Substitutions in a helical minibinder against mannose-6-phosphate isomerase

Target, mannose-6-phosphate isomerase from Pseudomonadota: MIQPSQPDNPRTQRPWGWYETVSEAPGFKIKRIGVHPGQQISLQKHRHRAEHWVVVQGVAHVTLDEQVFDLTVGQACDIALGQVHRLANQTPDAVEIVEVQFGDELREDDIIRLSDDYGRL

Starting binder, 64 residues: DSIYRRQYAIIRRYLRRQARRIARYLPARNRPSFRRFVRRFIRSLRNFSPRQMEYYYRAVRASQ

The two are predicted to dock like this:
């Protein structure tokens, strides 16, 4: 079997779903994030970025510090620098958000995981 | 102080410009909440140390 050369893949796959960088420049990054039914990203915080989440598909189950709430299509929330957060999908349907990041250092390794279903602490 | 304030003003102008570009990736009905986020983030930059501010300024300047 011939394995084709790998083109640029717009999506990075993860156990909980996927993410895709839509645009970036110094000081900002825009991603799409999809979460599979019953899955969630790690409970996490970032030292160098704030985030704005807009739900574009499904119902997002959101943790912000001690608060837990749902967001539906067209609703949004903000995540301040250092704020603990998690995106979860507690529905049988796909969840997708657009995430806008602003910060002075937008490296993918700027992540402090506090809890992770997949052992990535 | 005056260097810090100048760097802040330059970053603020840059982020406002980028916010207009970013808005095209969002549904139009979400633009008010996005603008509030941008204003809050820009305000929060006042809490940056001089070293953090200069680092951000250098990144912004390199893109121009």
């Amino acid at each position: 079997m011939i394995q084709p050369s790998q083109p640029d893949n717009p999506r990075t796959q993860r156990p909980w779903g996927w993410y895709e960088t839509v645009s970036e420049a110094p000081g900002f990054k825009i991603k799409r994030i999809g979460v599979h039914p019953g899955q969630q990203i790690s409970l996490q915080k970032h030292r160098h970025r704030a985030e704005h989440w807009v739900v574009v598909q499904g119902v997002a189950h959101v943790t912000l510090d001690e608060q837990v709430f749902d967001l539906t299509v067209g609703q949004a929330c903000d995540i301040a620098l250092g704020q603990v957060h998690r995106l979860a999908n507690q529905t049988p349907d796909a969840v997708e958000i657009v995430e806008v990041q602003f910060g002075d250092e937008l490296r993918e390794d700027d992540i402090i995981r506090l809890s992770d279903d997949y052992g990535r602490l | 102080d005056s260097i810090y304030r100048r760097q802040y003003a330059i970053i603020r102008r840059y982020l406002r410009r980028q916010a207009r570009r970013i808005a095209r990736y969002l549904p139009a009905r979400n633009r008010p909440s996005f603008r509030r986020f941008v204003r809050r983030f820009i305000r929060s930059l006042r809490n940056f140390s001089p070293r953090q501010m200069e680092y951000y300024y250098r990144a912004v300047r390199a893109s121009q």

The site is a stretch of the target's strands with a largely nonpolar surface, including Phe28, Ile30, Val54, Val98, Val100 and Phe102. His52 and Asp78 add polar groups, and the adjoining loops carry Pro26, Gly27 and the acidic pair Asp104 and Glu105. The binder meets it with three helices. All structures and binding changes here come from computation, and none has been measured in the lab.

Every substitution is in the binder. Each mutant is built on and compared with the working design, meaning the best one so far, which at first is the starting binder.

1. For Phe34→Lys, the predicted change in binding is a decrease. Phe34, in helix 2, rests against target His52 and Val100, and the mutant cannot be placed on the target with confidence. Swapping a ring for a charged chain is probably costly on this largely nonpolar patch. Phe34 stays.

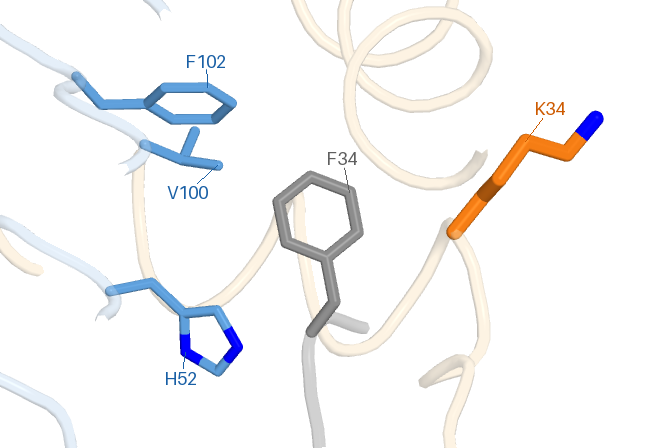
Phe34→Lys laid onto the earlier design's pose near target His52, Val100 and Phe102, with the old side chain gray, the new one orange and target residues blue. The close-ups each come from a single predicted structure, whose polar contacts are dashed; the text follows the consensus of the predictions, so the two can differ.

2. Putting Leu15→Met into the working design leaves its predicted grip about the same. Either side chain reaches target Phe102 from helix 1, as suits two similarly sized hydrophobes. Binder Tyr14 stops packing against target Pro26, and binder Phe48 leaves target Leu81, at no evident cost. Leu15 is kept.

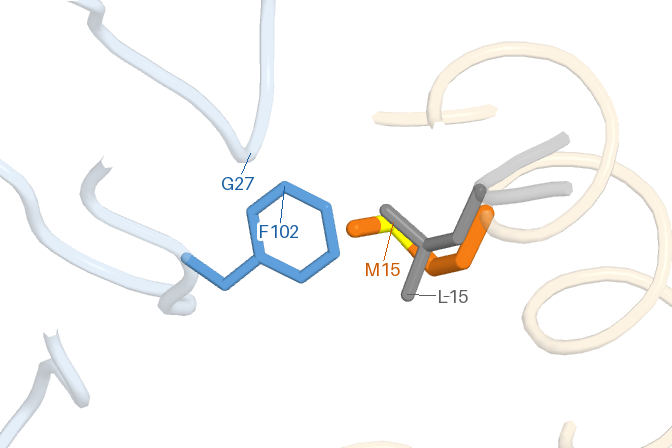
Leu15→Met beside target Gly27 and Phe102.

3. Val38→Ile is expected to make binding neither stronger nor weaker. This helix 2 position touches target Phe102 with either branched side chain, and binder Phe34 now touches it too. There seems to be room for the extra carbon but little reward, so Val38 remains.

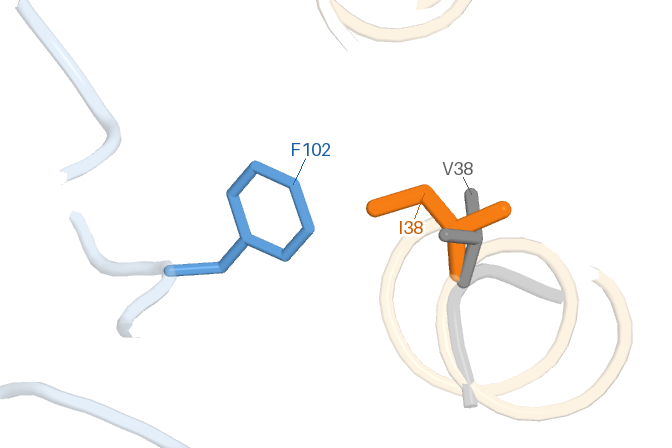
Val38→Ile next to target Phe102.

4. Carrying Arg21→Lys, the binder is predicted to attach about as firmly as before. Arg21, in helix 1, only brushes target Ser23 and Phe28, and lysine finds no lasting partner. The charge is conserved and there is little contact to lose. The substitution is not adopted.

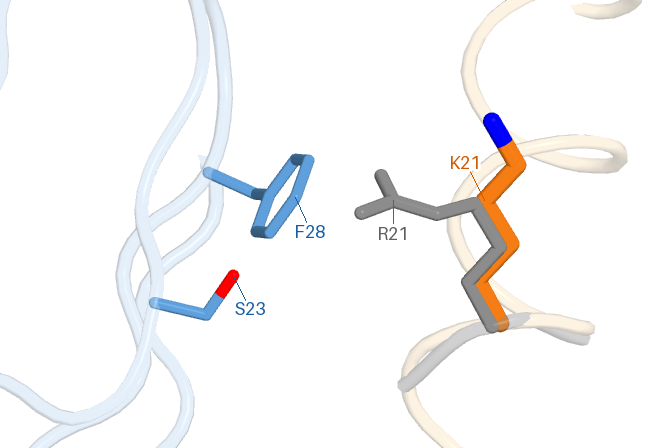
Arg21→Lys near target Ser23 and Phe28.

5. With Phe37→Thr, computed binding goes down. From helix 2, the Phe37 ring lies across target Ala50, Glu51, His52, Asp78 and Phe102, while the mutant has no reliable docked position. Threonine is probably too short to cover that surface, and it is also a poorer helix former. Phe37 stays.

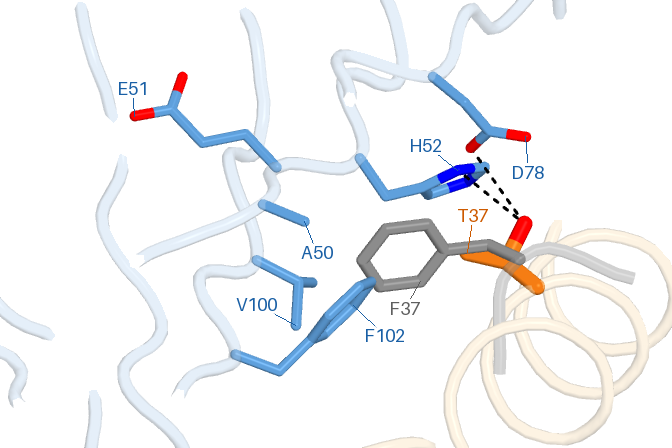
Phe37→Thr among target Ala50, Glu51, His52, Asp78, Val100 and Phe102.

6. Grafting on Phe41→Leu loosens the modelled grip. Phe41, a turn further along helix 2, contacts target Ala50, Phe102 and Gly103. The leucine version gives no trustworthy complex, so the cause is hard to trace, but staying hydrophobic is evidently not enough here. The working design is unchanged.

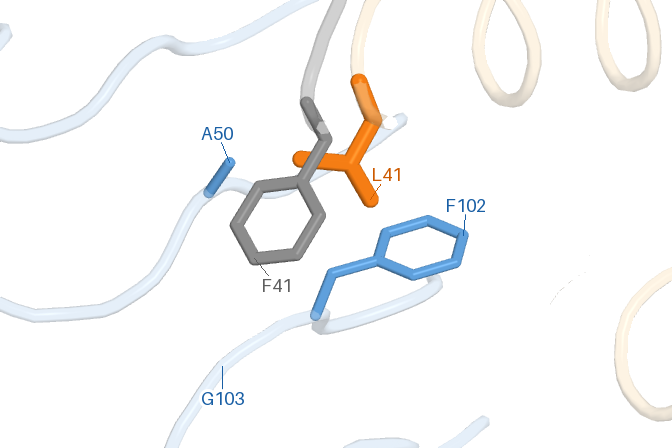
Phe41→Leu by target Ala50, Phe102 and Gly103.

7. There is reason to expect that Gln18→Glu makes binding stronger. Both side chains lie against target Phe28, so the contacts do not explain the gain. One possibility is that glutamate steadies the arginine-rich helix 1 by pairing with a nearby positive charge. This mutant becomes the working design.

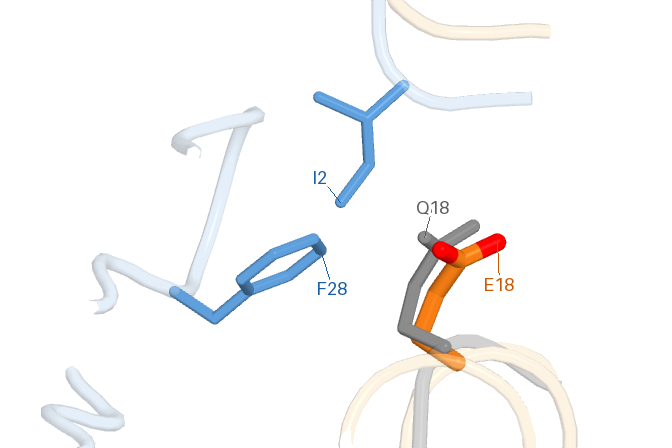
Gln18→Glu with target Ile2 and Phe28.

8. With Ile22→Pro and Phe48→Ala together, the binder is predicted to attach less firmly. Ile22, in helix 1, nestles among target Phe28, Ile30, Val100 and Phe102, and Phe48, in a loop, touches target Leu81 and Asp104. Neither replacement holds a steady contact. Proline is the natural suspect, since it also disrupts helical hydrogen bonding, but the effects are not separated. Both are dropped.

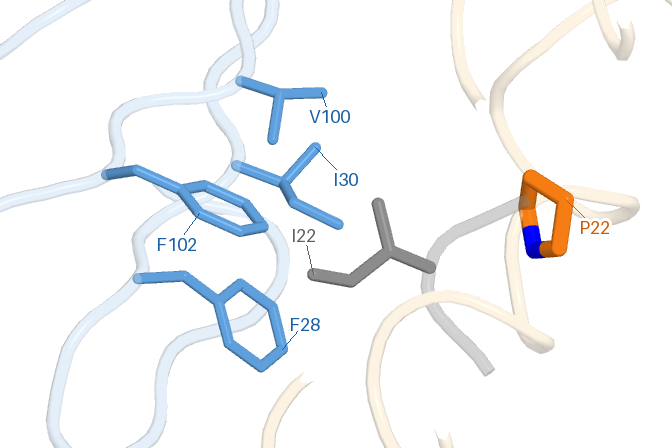
Ile22→Pro facing target Phe28, Ile30, Val100 and Phe102.

9. For Phe37→Tyr plus Ala59→Ser, the prediction is a large decrease in binding. Phe37 has its broad contact around target His52, whereas Ala59, in helix 3, just grazes target Pro26. The mutant cannot be docked confidently. An added hydroxyl may fit poorly where the Phe37 ring sits, though the serine could share the blame. Neither is kept.

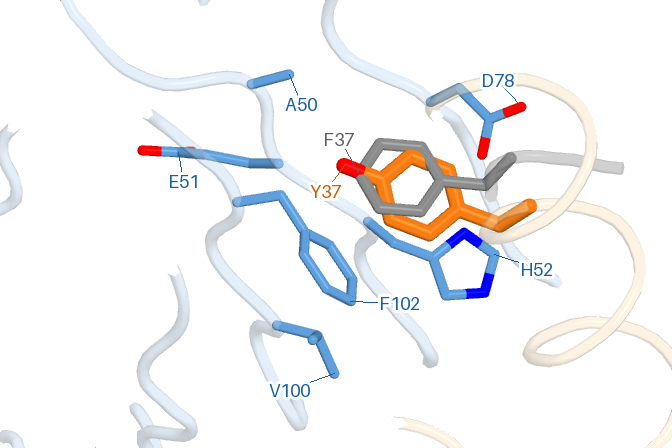
Phe37→Tyr among target Ala50, Glu51, His52, Asp78, Val100 and Phe102.

10. Adding Arg21→Lys, now that the working design has Glu18, loosens the predicted grip. Arginine makes only glancing contact with target Phe28, and lysine with target Met1, which hardly explains the loss. The same swap was neutral alongside Gln18, so its effect may depend on its neighbors. Arg21 stays.

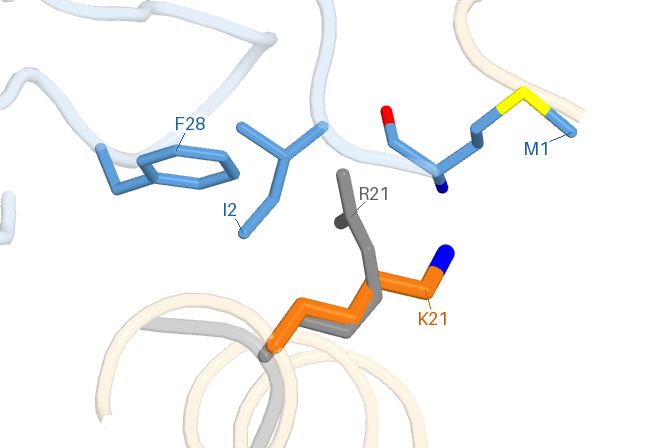
Arg21→Lys near target Met1, Ile2 and Phe28.

11. Phe41→Gln with Ala59→Lys is expected to make binding much stronger. Gln41 keeps the contact with target Phe102 but gives up Ala50 and Gly103. Where Ala59 skimmed target Pro26, Lys59 hydrogen bonds to the backbone of target Asp104 and forms a salt bridge with Glu105.

The rest of the interface adjusts as well. Binder Arg21 and Tyr55 gain hydrogen bonds to target Ser23 and Glu105 respectively, and binder Leu15 reaches target Phe28. Binder Ile22 and Val38 lose target Phe102, and binder Tyr25 loses target Ile30. A long, positive side chain beside an acidic loop is an appealing explanation, but neither substitution is tested alone. Both go into the working design.

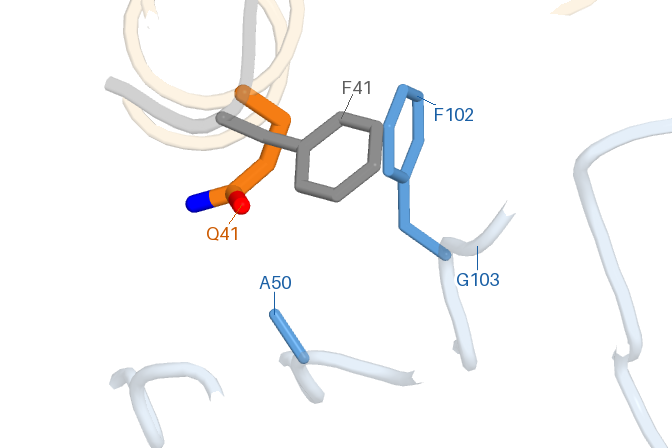
Phe41→Gln by target Ala50, Phe102 and Gly103.

12. Carrying Asn30→Asp, the binder should hold with about equal firmness, according to the model. Asn30, early in helix 2, touches target Val54 and Gly74 and hydrogen bonds to the Gly74 backbone. Aspartate keeps Val54 and bonds to target His52 instead. The trade looks roughly even, and Asn30 is retained.

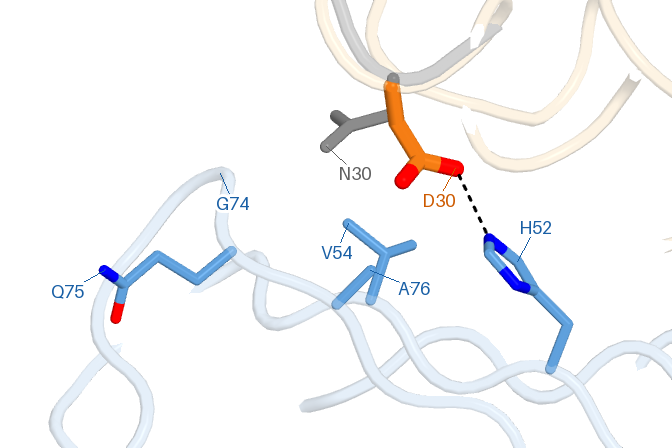
Asn30→Asp with target His52, Val54, Gly74, Gln75 and Ala76.

13. For Tyr25→Arg plus Lys59→Ala, predicted binding falls sharply. Tyr25, in helix 1, covers target Val22 and Ser23, while arginine instead meets target Ile2 through packing and a backbone hydrogen bond. Ala59 loses the links to target Asp104 and Glu105, and the hydrogen bonds from binder Arg21 and Tyr55 disappear too. This fits an important role for Lys59, but losing the tyrosine could also account for much of the drop. Both are discarded.

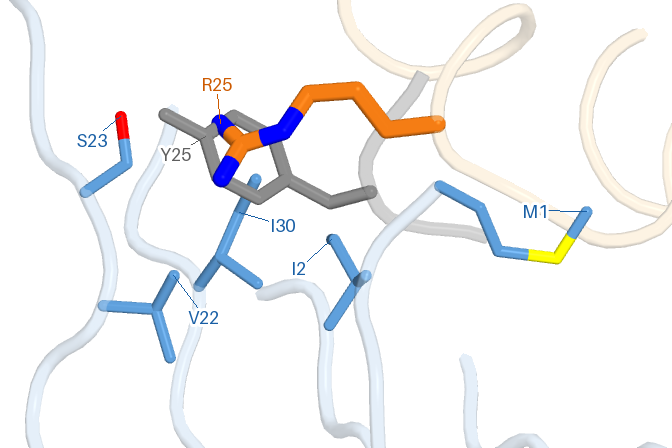
Tyr25→Arg near target Met1, Ile2, Val22, Ser23 and Ile30.

14. Introducing Phe48→Arg leaves the computed grip essentially unchanged. The loop residue goes from resting against target Asp104 to forming a salt bridge with it. An exposed ion pair competes with water, which may be why it does no better than the ring. Phe48 remains.

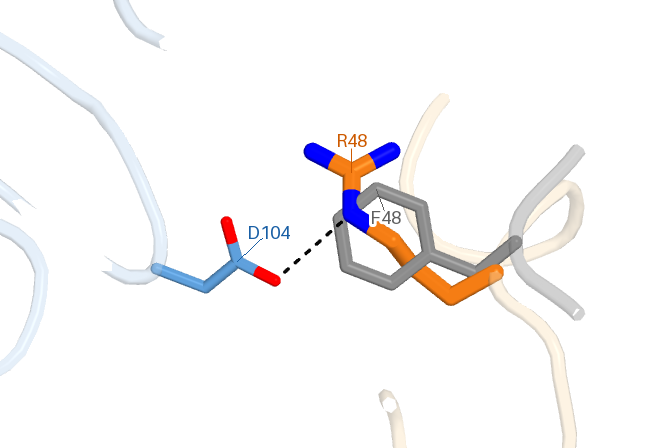
Phe48→Arg beside target Asp104.

15. There is reason to expect that Tyr56→Phe strengthens binding. Both rings reach from helix 3 to target Gly27 and Asp104. The starting binder's tyrosine hydrogen bonded to the backbone of target Gly27 and Gly103, but the working design no longer shows those bonds, so removing the hydroxyl may spare an unsatisfied polar group. New packing also appears between binder Tyr25, Val38 and Leu45 and target Ile30, Phe28 and Phe102 respectively. Phe56 is carried forward.

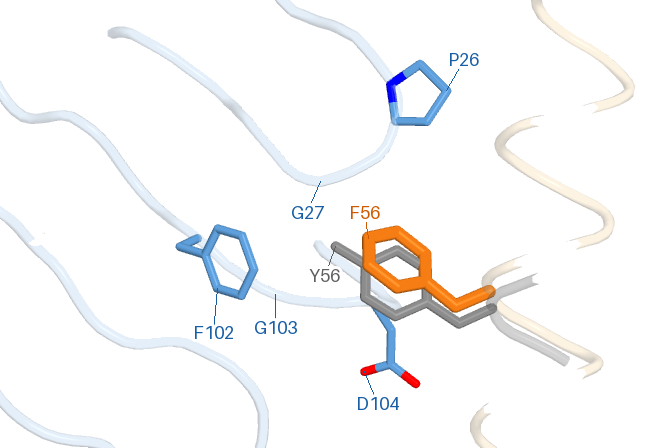
Tyr56→Phe among target Pro26, Gly27, Phe102, Gly103 and Asp104.

16. With Tyr55→Glu and Ser63→Asn, the binder is predicted to attach about as firmly. Both sit in helix 3. Tyr55 packs against and hydrogen bonds to target Glu105, whereas glutamate makes no stable contact. Asn63 touches target Pro26 just as serine does. The Tyr55 bond seems dispensable, unless the asparagine compensates for it. Neither is adopted.

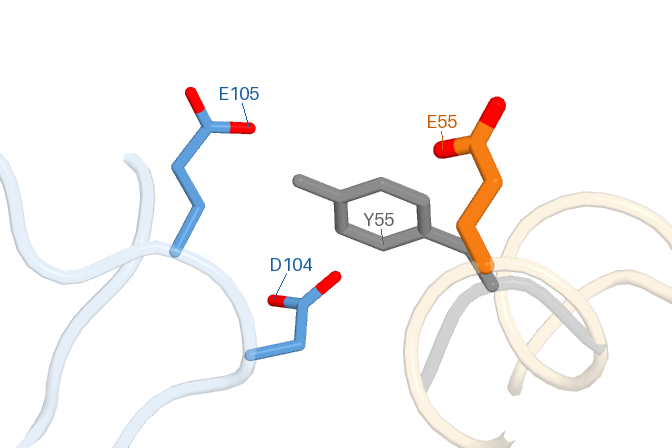
Tyr55→Glu near target Asp104 and Glu105.

17. For Ile22→Trp, the modelled change in binding is a large decrease. Isoleucine fits against target Phe28, Ile30 and Val100. Tryptophan keeps Phe28 and Ile30 but loses Val100 and spreads over Ser23, Glu24 and Ala25, while binder Arg21 loses its bond to target Ser23. The ring is probably too bulky to settle into the same hollow, so wider contact does not mean a better fit. Ile22 stays.

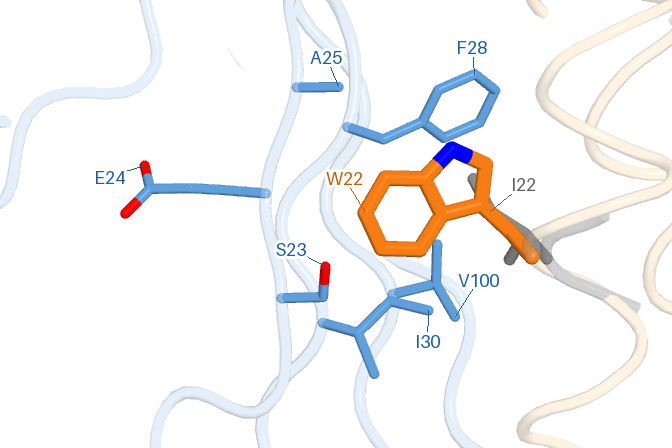
Ile22→Trp against target Ser23, Glu24, Ala25, Phe28, Ile30 and Val100.

18. Grafting on Tyr25→Arg with Phe37→Leu greatly loosens the predicted grip. Arg25 only skims target Val22, Ser23 and Ile30, where tyrosine packs, and Leu37 keeps just target His52 out of the ring's broad footprint. Binder Leu26 loses target Val54 and Val98, and binder Arg21 loses its bond to target Ser23, although binder Phe56 picks up target Pro26. Both substitutions thin out the packing, so either could be responsible. Neither is kept.

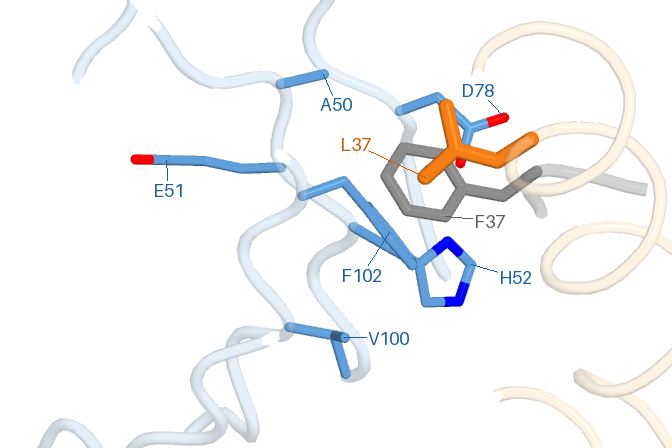
Phe37→Leu among target Ala50, Glu51, His52, Asp78, Val100 and Phe102.

The best design overall is mutant 15, which combines Gln18→Glu, Phe41→Gln, Tyr56→Phe and Ala59→Lys. Its interface is modelled with confidence, and it is predicted to bind far better than the starting binder.

Final sequence: DSIYRRQYAIIRRYLRREARRIARYLPARNRPSFRRFVRRQIRSLRNFSPRQMEYFYRKVRASQ

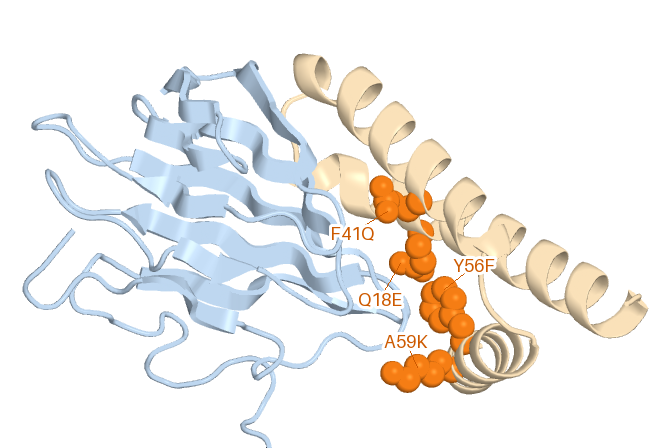
The final complex, with the target pale blue, the binder pale orange and the side chains that differ from the start as orange spheres.

For this target, the predictions favor well-fitted nonpolar side chains over the strands. That means a compact hydrophobe like binder Ile22 against target Phe28, Ile30 and Val100, with binder Phe34 on target His52 and Val100 and binder Phe37 spanning target Ala50, His52 and Phe102. Binder Tyr25 over target Val22 and Ile30 also looks worth keeping, although it is only replaced in double mutants.

At the target's Asp104 and Glu105 loop, they favor binder Lys59, whose gain comes jointly with Gln41, and a plain phenyl ring at binder position 56. In helix 1 they prefer Glu18 with Arg21, for reasons the contacts leave open. Binder positions 15, 30, 38 and 48 tolerate the alternatives tried, as do 55 and 63 when changed together.

The changes to avoid in the binder are tryptophan at 22, lysine at 34, threonine at 37 and leucine at 41. Proline at 22, arginine at 25, tyrosine or leucine at 37 and a return to alanine at 59 are also suspect, though each is seen only as half of a pair predicted to weaken binding.